Side-chain replacements in a minibinder against a lasso peptide biosynthesis B2 protein

A site that mixes hydrophobic side chains, exposed backbone and positive charges poses a problem of balance: a binder has to cover the nonpolar surface while compensating any polar group it takes out of water. The lasso peptide biosynthesis B2 protein from Cyanobacteriota presented such a site, spread over helices, strands and loops. All structures here were predicted, and every judgement of binding was computed from their interfaces rather than measured.

Target sequence: MKKWLKFWKLSSANRARIVLSILSLGAIKLGLKFLPFRILKKSISGVYFPVLKQKPSSSIGEIIWAIDRVSPYLKVKCLARALAADFLLRHQGYSTQLRIGVAKDENGTLTAHAWLESEGQIAIGRVPNLSNYTALPNLKI

Starting minibinder, 64 residues: MKFKPEDVDLEFEDEEFIKKYPDIFIENWKQHYPKEYKKAFKKYGDDKEKIAKIYIYFLLLKNQ

In silico complex, binder last:
Amino acid sequence: MKKWLKFWKLSSANRARIVLSILSLGAIKLGLKFLPFRILKKSISGVYFPVLKQKPSSSIGEIIWAIDRVSPYLKVKCLARALAADFLLRHQGYSTQLRIGVAKDENGTLTAHAWLESEGQIAIGRVPNLSNYTALPNLKI
Amino acid sequence: MKFKPEDVDLEFEDEEFIKKYPDIFIENWKQHYPKEYKKAFKKYGDDKEKIAKIYIYFLLLKNQ
Repeated sequence: MKKWLKFWKLSSANRARIVLSILSLGAIKLGLKFLPFRILKKSISGVYFPVLKQKPSSSIGEIIWAIDRVSPYLKVKCLARALAADFLLRHQGYSTQLRIGVAKDENGTLTAHAWLESEGQIAIGRVPNLSNYTALPNLKI
Repeated sequence: MKFKPEDVDLEFEDEEFIKKYPDIFIENWKQHYPKEYKKAFKKYGDDKEKIAKIYIYFLLLKNQ
């Protein structure tokens, strides 16, 4: 399937979503590298920039589309993607819950996965084997 | 790449699972990533709950 190969052919709204995704994922990637997780989580939950609220409001699907287009170029995966989606969806007024789960692979090694739920559904982080994961209790805010 | 155990602050609303079953995580860590386990144990040795939380965070970053 054809990808978003040319930025300038996107609508102005989708260009803005791509820029916001680059900035959010980039800042979170750096935050995961340099900050304690508690500080990063508090920043995501407690900081609101009115300029990031789009008019008309972006849907969940439109926000996640942009995150998915940017993620490979920034080499970010489950945790950074879930945190960026949390930040951007909250700016559009959606409720969110960050989830962490653990599973064992074929070799008995534990794996961990992060995903985001919003409005009663998985917004980002669905994987084919998600049913194999045991969801941990919710993180404290 | 060197693993540096950081002050991980994963706080769960219900921590019964980590208090009751920290050894599930600790024994898995020893078996599959022993070098990283030794670094975390050197820093936090007696704090099994903390070590288990560090492992969960390590696994999240590794699956990143």

In the starting model, the binder's loop from D9 to D14 ran past target F37, R38 and the stretch from L136 to K140. Binder helix 2 met target G108 to L110, while helix 4 lay against target F37, I100, L110, A112 to A114 and L136. Each candidate was made from the working design, meaning the best so far, and compared with it.

The first candidate, K62→I/Q64→P, was predicted to improve binding and became the working design. At the end of binder helix 4, K62 had lacked a steady partner, whereas I62 grazed target K77. The terminal Q64 had brushed target L32, K77, C78 and A80, and P64 stayed just as lightly against K77, C78 and H113. Farther away, binder D7 and D9 gained hydrogen bonds to the target backbone around F37, while D9 lost its salt bridge with target R38. The faint contacts of the replacements themselves did not explain the gain.

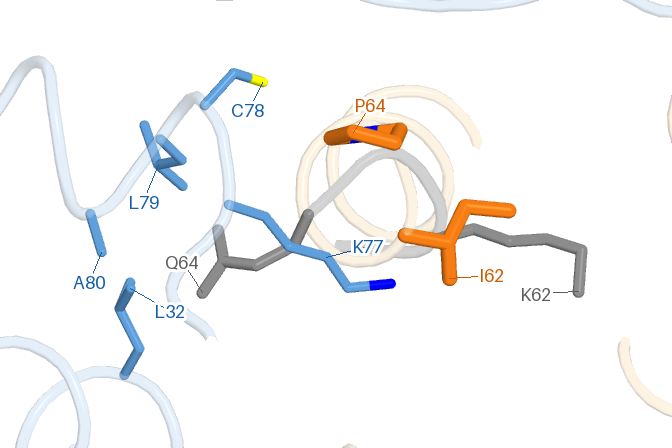
Q64→P and K62→I near target L32 and K77 to A80, with old side chains in gray, new ones in orange and target residues in blue. In every panel, a dashed line is a polar contact in that particular model; some don't hold up in repeat predictions, and the text doesn't count them.

With E13→P/L59→F/L61→Y, predicted binding was greatly reduced, and the candidate was dropped. Binder E13 had shared a backbone hydrogen bond with target N138, L59 had rested on target L110 to A112, and L61 had skimmed target L32, K77 and L79. The candidate could not be placed reliably, so its contacts were unknown. Proline, which lacks an amide hydrogen, may have disturbed the backbone pairing, or the aromatic rings may have crowded helix 4.

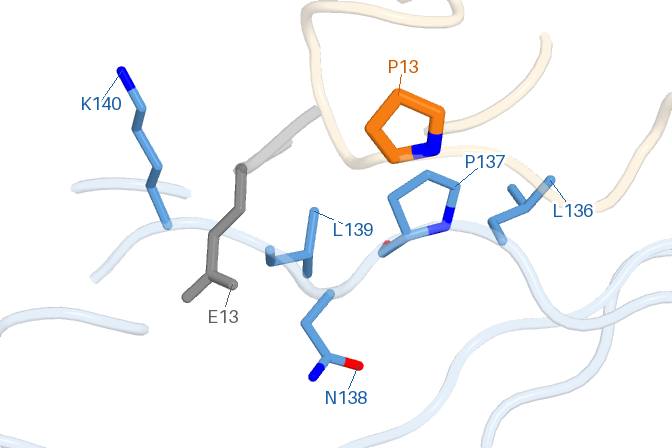
E13→P beside target L136 to K140, with the candidate laid onto the earlier design's pose.

E11→H/F25→S/I56→P underperformed badly in silico and was set aside. Binder E11 had formed a salt bridge with target R38 and a backbone hydrogen bond with K140, but in a shifted pose H11 merely brushed target A135. S25 kept little of the phenylalanine's contact with target L110, although P56 still met target L136 and added V102. Binder D7 and D9 also lost their hydrogen bonds to the target backbone. Lost charge pairing, lost bulk and a proline within helix 4 were all plausible causes.

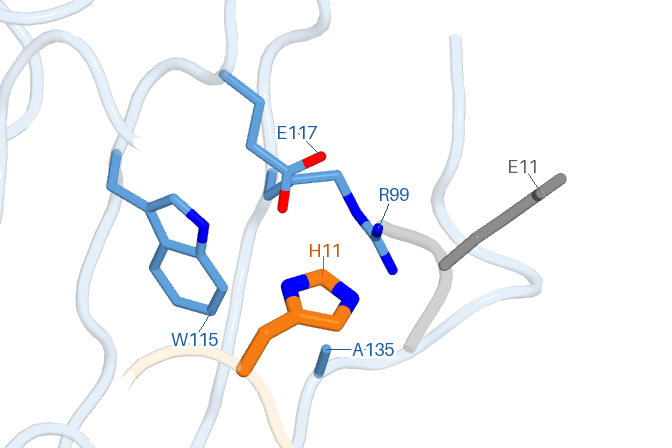
E11→H with target R99, W115, E117 and A135, the old binder laid onto the new pose.

The candidate D7→N/F17→P/F58→Y was expected to be a stronger binder, and its replacements were carried forward. Binder N7 kept the aspartate's backbone pairing with target F37, added a hydrogen bond to the backbone of F34 and settled against L35 and P36. In helix 1, P17 met target P137 where F17 had met L136, and position 58 had no steady contact with either ring. Binder Y57 gained a hydrogen bond to the backbone of target L32, and binder L60 reached target L79. A snugger loop may have helped, but no single replacement could be credited.

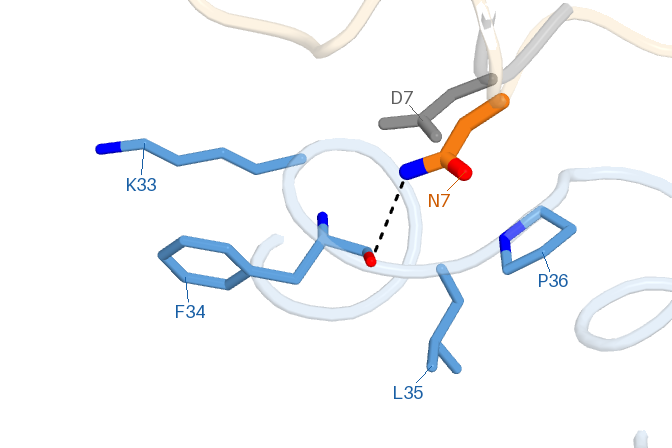
D7→N beside target K33, F34, L35 and P36.

V8→A/F25→Y/Y55→A outperformed the working design in silico and took its place. In helix 2, F25 had leaned on target L110 alone, whereas Y25 spanned the hydrophobic group of V102, L110 and L136. Binder A55 gave up the tyrosine's contact with target L110, and position 8 stayed out of steady contact. Binder Y57 now reached target L79, though N7 and H32 lost hydrogen bonds to target F34 and G108, respectively. Removing one ring from the patch may have let the other settle more fully.

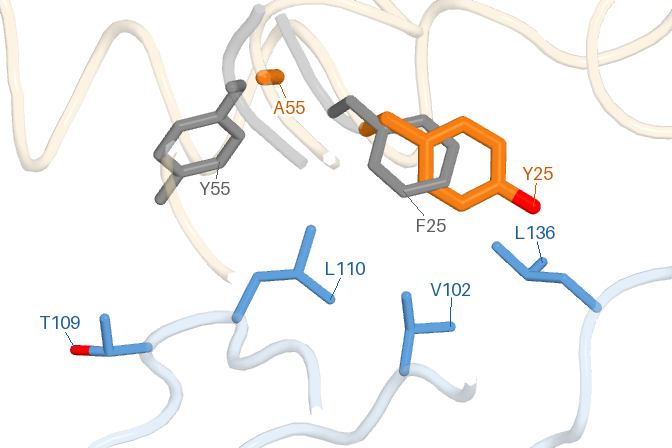
F25→Y and Y55→A among target V102, T109, L110 and L136.

After K4→H/N7→L/Y25→F, predicted binding was essentially unchanged, so the working design stayed. Binder position 4 remained marginal, close to target K33. L7 kept the backbone bond to target F37 and extended the packing on L35 and P36 to F34, while F25 held target V102 and L136 but let go of L110. Neither the asparagine's amide nor the tyrosine's hydroxyl appeared essential.

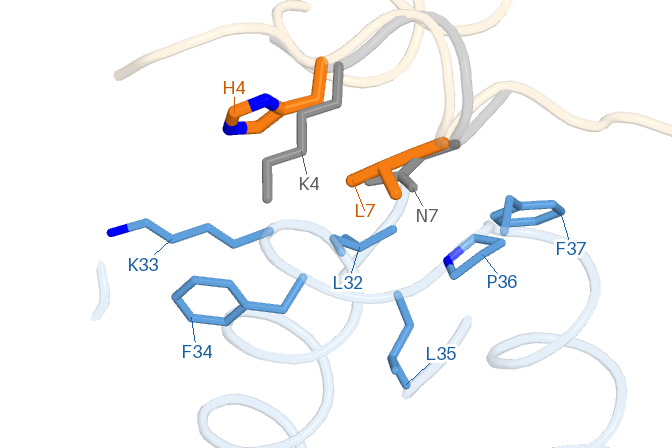
N7→L and K4→H along target L32 to F37.

Y25→K/H32→L/L61→Q was predicted to impair binding severely and was not kept. The binder's ring at 25, which had covered target V102, L110 and L136, gave way to a positive charge near target K104. Binder L32 still touched target T109 but lacked the histidine's hydrogen bond, and Q61 only grazed target L32, where leucine had packed. Binder N28 also lost its hold on target L110. Charge repulsion and an uncovered hydrophobic patch offered a likely, though unisolated, explanation.

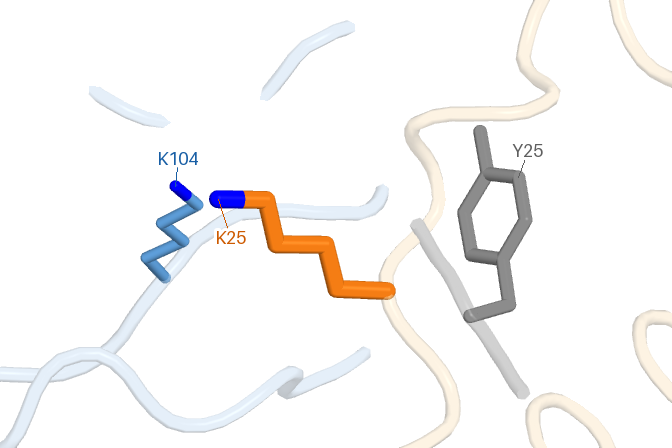
Y25→K near target K104, with the old binder laid onto the new pose.

The candidate F12→M/D14→Q/Y33→F was expected to be a much weaker binder and was discarded. Binder F12 had lain across target L136, P137 and L139, whereas M12 made only glancing contact with L139 and K140. Q14 lost the aspartate's contact with target P137, and F33 lost the tyrosine's faint one with target T109. A flexible methionine may have been a poor substitute for a broad, rigid ring on this nonpolar loop surface.

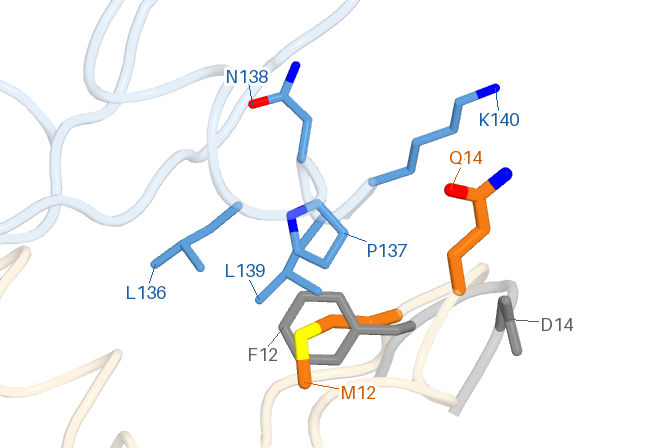
F12→M and D14→Q beside target L136 to K140.

K19→R/E49→V performed about as well as the working design in silico and was not adopted. These binder positions, in helices 1 and 4, had no steady contact with the target before or after, which was consistent with even the removal of a charge making little difference.

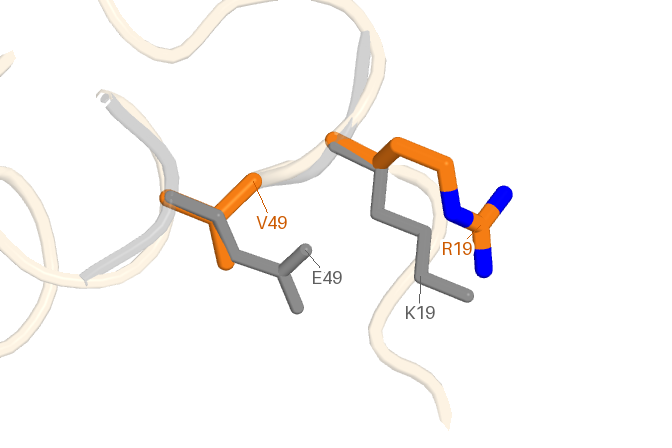
K19→R and E49→V, with no target residue close enough to be drawn.

M1→H/I56→V left predicted binding about the same, and the working design was retained. Binder H1 lost the methionine's slight contact with target K33. In helix 4, I56 had packed against target L136, while the shorter V56 only brushed I100, A112 and L136. A slightly smaller side chain of the same branched, nonpolar kind seemed tolerable there.

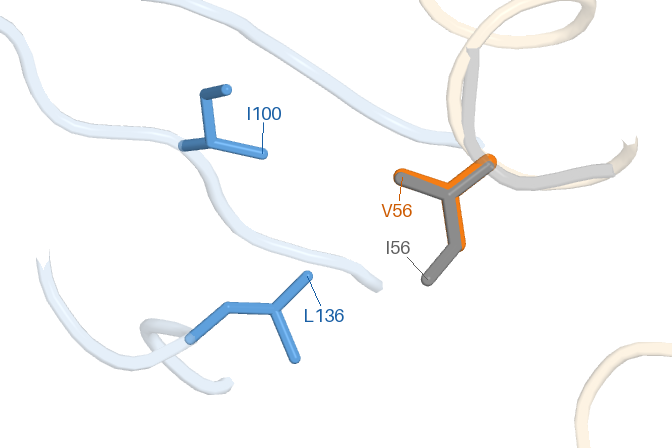
I56→V near target I100 and L136.

With P22→A/I62→L, predicted binding was effectively unchanged, and neither replacement was kept. Binder position 22, in helix 2, had no steady partner in either form, and L62 grazed target K77 just as its isomer had. Binder Y25 lost contact with target L136 at no evident cost.

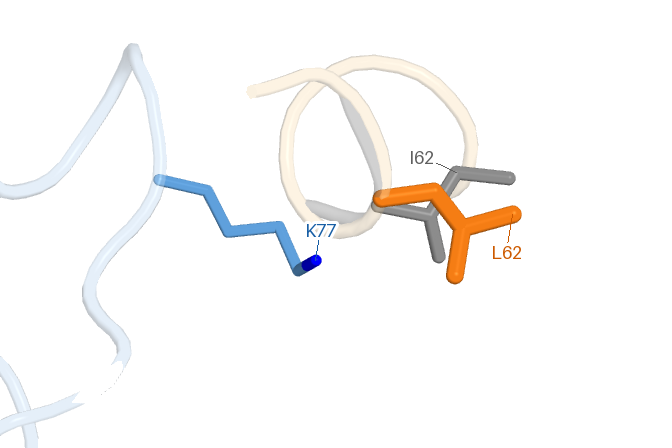
I62→L next to target K77.

D9→I/I56→L was predicted to impair binding and was dropped. Binder D9 had packed against target P36 and R38, hydrogen-bonded to the backbone of F37 and R38, and formed a salt bridge with R38. I9 kept none of this. L56 met target L136 as isoleucine had, although binder Y25 slipped off that residue and binder L59 off target T111. The likelier cause was the exchange of a carboxylate for a hydrocarbon in a polar spot.

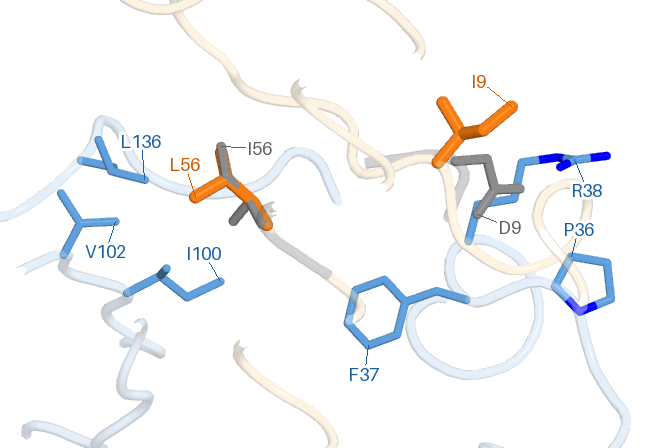
D9→I and I56→L with target P36 to R38, I100, V102 and L136.

D9→Y/I56→Y/Y57→Q underperformed by a wide margin in silico and was set aside. No dependable pose emerged, leaving only the old contacts to reason from. Bulky tyrosines may have disrupted both the polar network of binder D9 around target R38 and the fit of I56 against target L136. Glutamine also removed the ring with which binder Y57 had covered target F37 and L79.

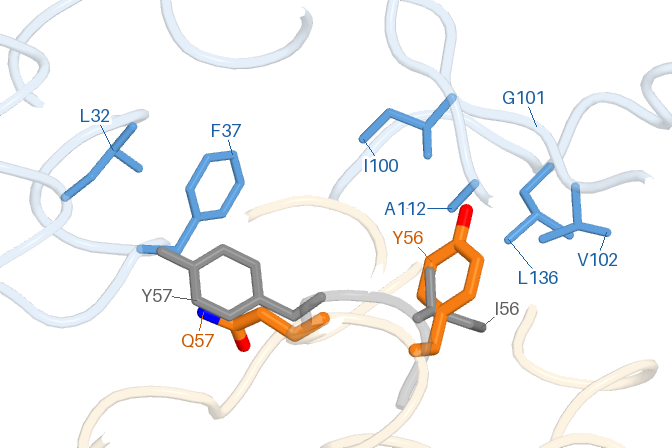
I56→Y and Y57→Q with target L32, F37, I100 to V102, A112 and L136.

For D9→S/D14→I/P64→F, predicted binding was sharply reduced, and the working design stood. Binder S9 preserved the hydrogen bonds to the backbone of target F37 and R38, but not the aspartate's packing or salt bridge. Position 14 moved from target P137 to L136, while binder E11 lost its backbone pairing with target K140 and F12 came off target P137. F64 improved on proline's light touch by packing against target K77 and pairing with the backbone of C78, which apparently could not offset the loosened loop.

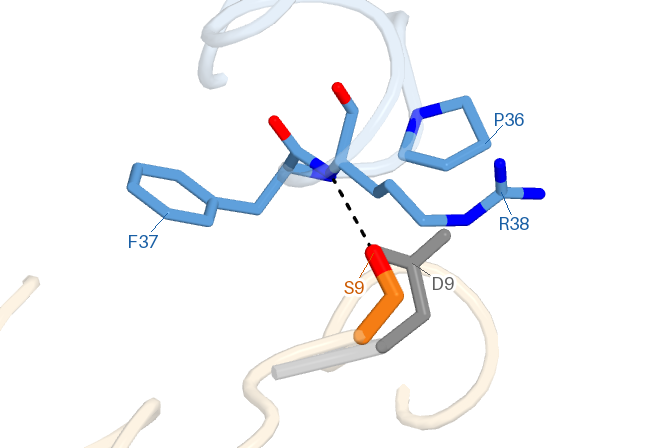
D9→S beside target P36, F37 and R38.

The candidate L10→F/D14→Q/L61→R was expected to bind about as well as the working design and was not carried forward. Binder F10 covered target F37 and L139 as leucine had, and Q14 kept the contact with target P137. R61 still lay against target L32 and added a hydrogen bond to its backbone, as arginine's long stem and polar tip allow. Neither that bond nor a new salt bridge from binder E11 to target K140 brought a net gain.

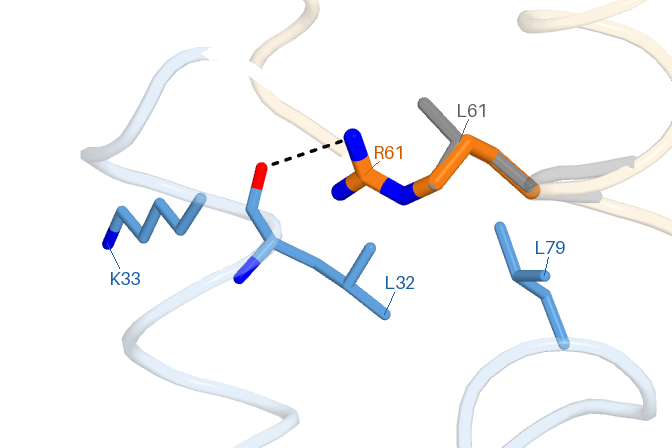
L61→R near target L32, K33 and L79.

K4→S/E11→D/Y33→F made no appreciable difference to predicted binding, and the working design remained. Binder S4 lost the lysine's faint contacts with target K33 and F34, and F33 sat more firmly on target T109 than tyrosine had. D11 kept the backbone bond and packing with target K140 and added a salt bridge, while binder F12 lost target P137. A shorter acid seemed sufficient, perhaps because the backbone pairing survived.

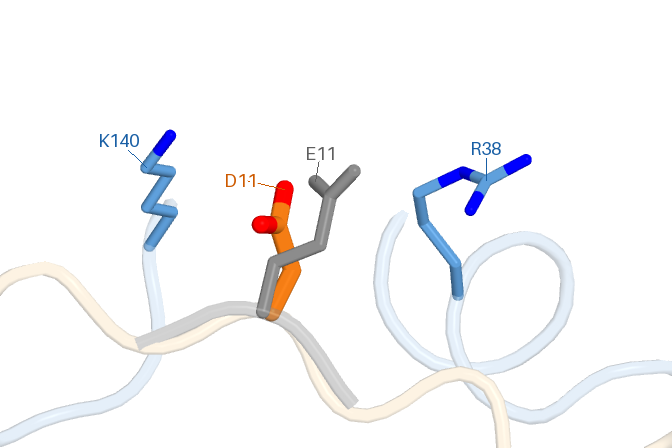
E11→D with target R38 and K140.

D9→S/L60→F/P64→A was expected to be a far weaker binder and was not kept. Binder S9 again held the target backbone at F37 and R38 without the aspartate's packing or salt bridge. F60 retained leucine's contacts with target I100 and A112 to A114 and spread onto C78 and L79, while A64 remained peripheral, near target K75 and K77. In helix 2, Y25 lost target L136, and N28 lost target G108 and T109. The larger ring may have displaced the binder, but its effect could not be separated from the serine's.

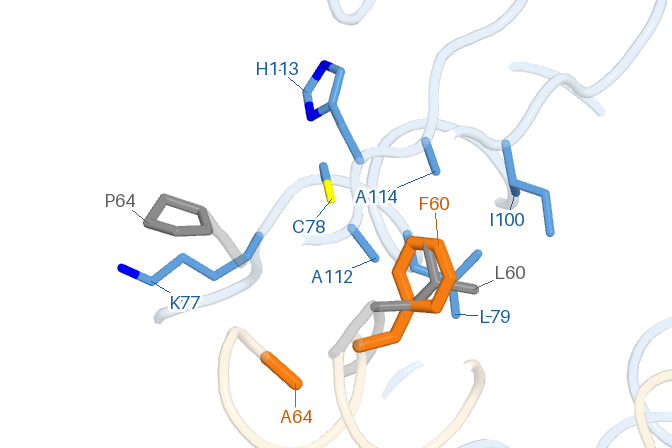
L60→F and P64→A among target K77 to L79, I100 and A112 to A114.

The best design overall was the fifth candidate, which had accumulated D7→N/V8→A/F17→P/F25→Y/Y55→A/F58→Y/K62→I/Q64→P. It was expected to be a far stronger binder than the starting design, and its interface was modelled with confidence.

Final sequence: MKFKPENADLEFEDEEPIKKYPDIYIENWKQHYPKEYKKAFKKYGDDKEKIAKIAIYYLLLINP

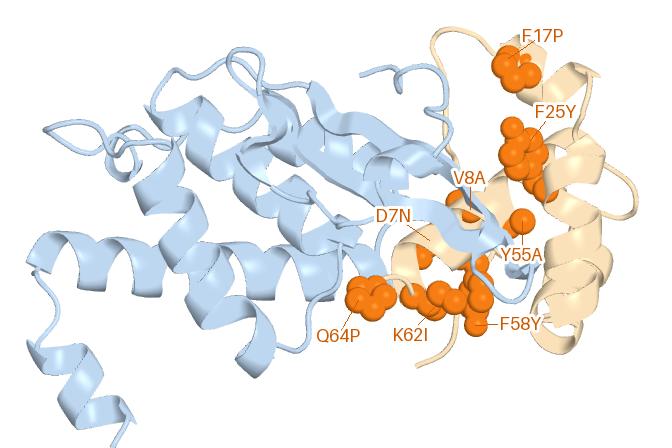
The whole final complex, with the target in pale blue, the binder in pale orange and side chains that differ from the start as orange spheres.

The predictions favored a binder loop paired with the target backbone, through binder positions 7, 11 and 13 to target F37, K140 and N138, respectively. Within it they favored aspartate at 9, facing target R38, and phenylalanine at 12, over target L136, P137 and L139. Every candidate lacking D9 underperformed, though each carried other replacements, and the first candidate improved while losing the salt bridge, so fit probably mattered alongside charge. The case for F12 was also indirect: the replacements accompanying F12→M were each tolerated in other candidates.

On the binder's helices, the predictions favored an aromatic ring at 25 over target V102 and L136, with the hydrogen-bonding N28 and H32 along target G108 to L110. Helix 4 supplied a nonpolar face, with a branched aliphatic residue at 56 near target L136, Y57 on target F37 and L79, and leucines at 59 and 60 on the target's strands. Just beyond it, binder N63 hydrogen-bonded to target C78, A112 and H113. Peripheral binder positions such as 4, 19, 22 and 49 tolerated the replacements tried. The features to avoid, each seen only in combination, were proline at binder position 13 or 56, serine or lysine at 25, aromatic bulk at 56, 59 or 60, and the loss of D9 or F12.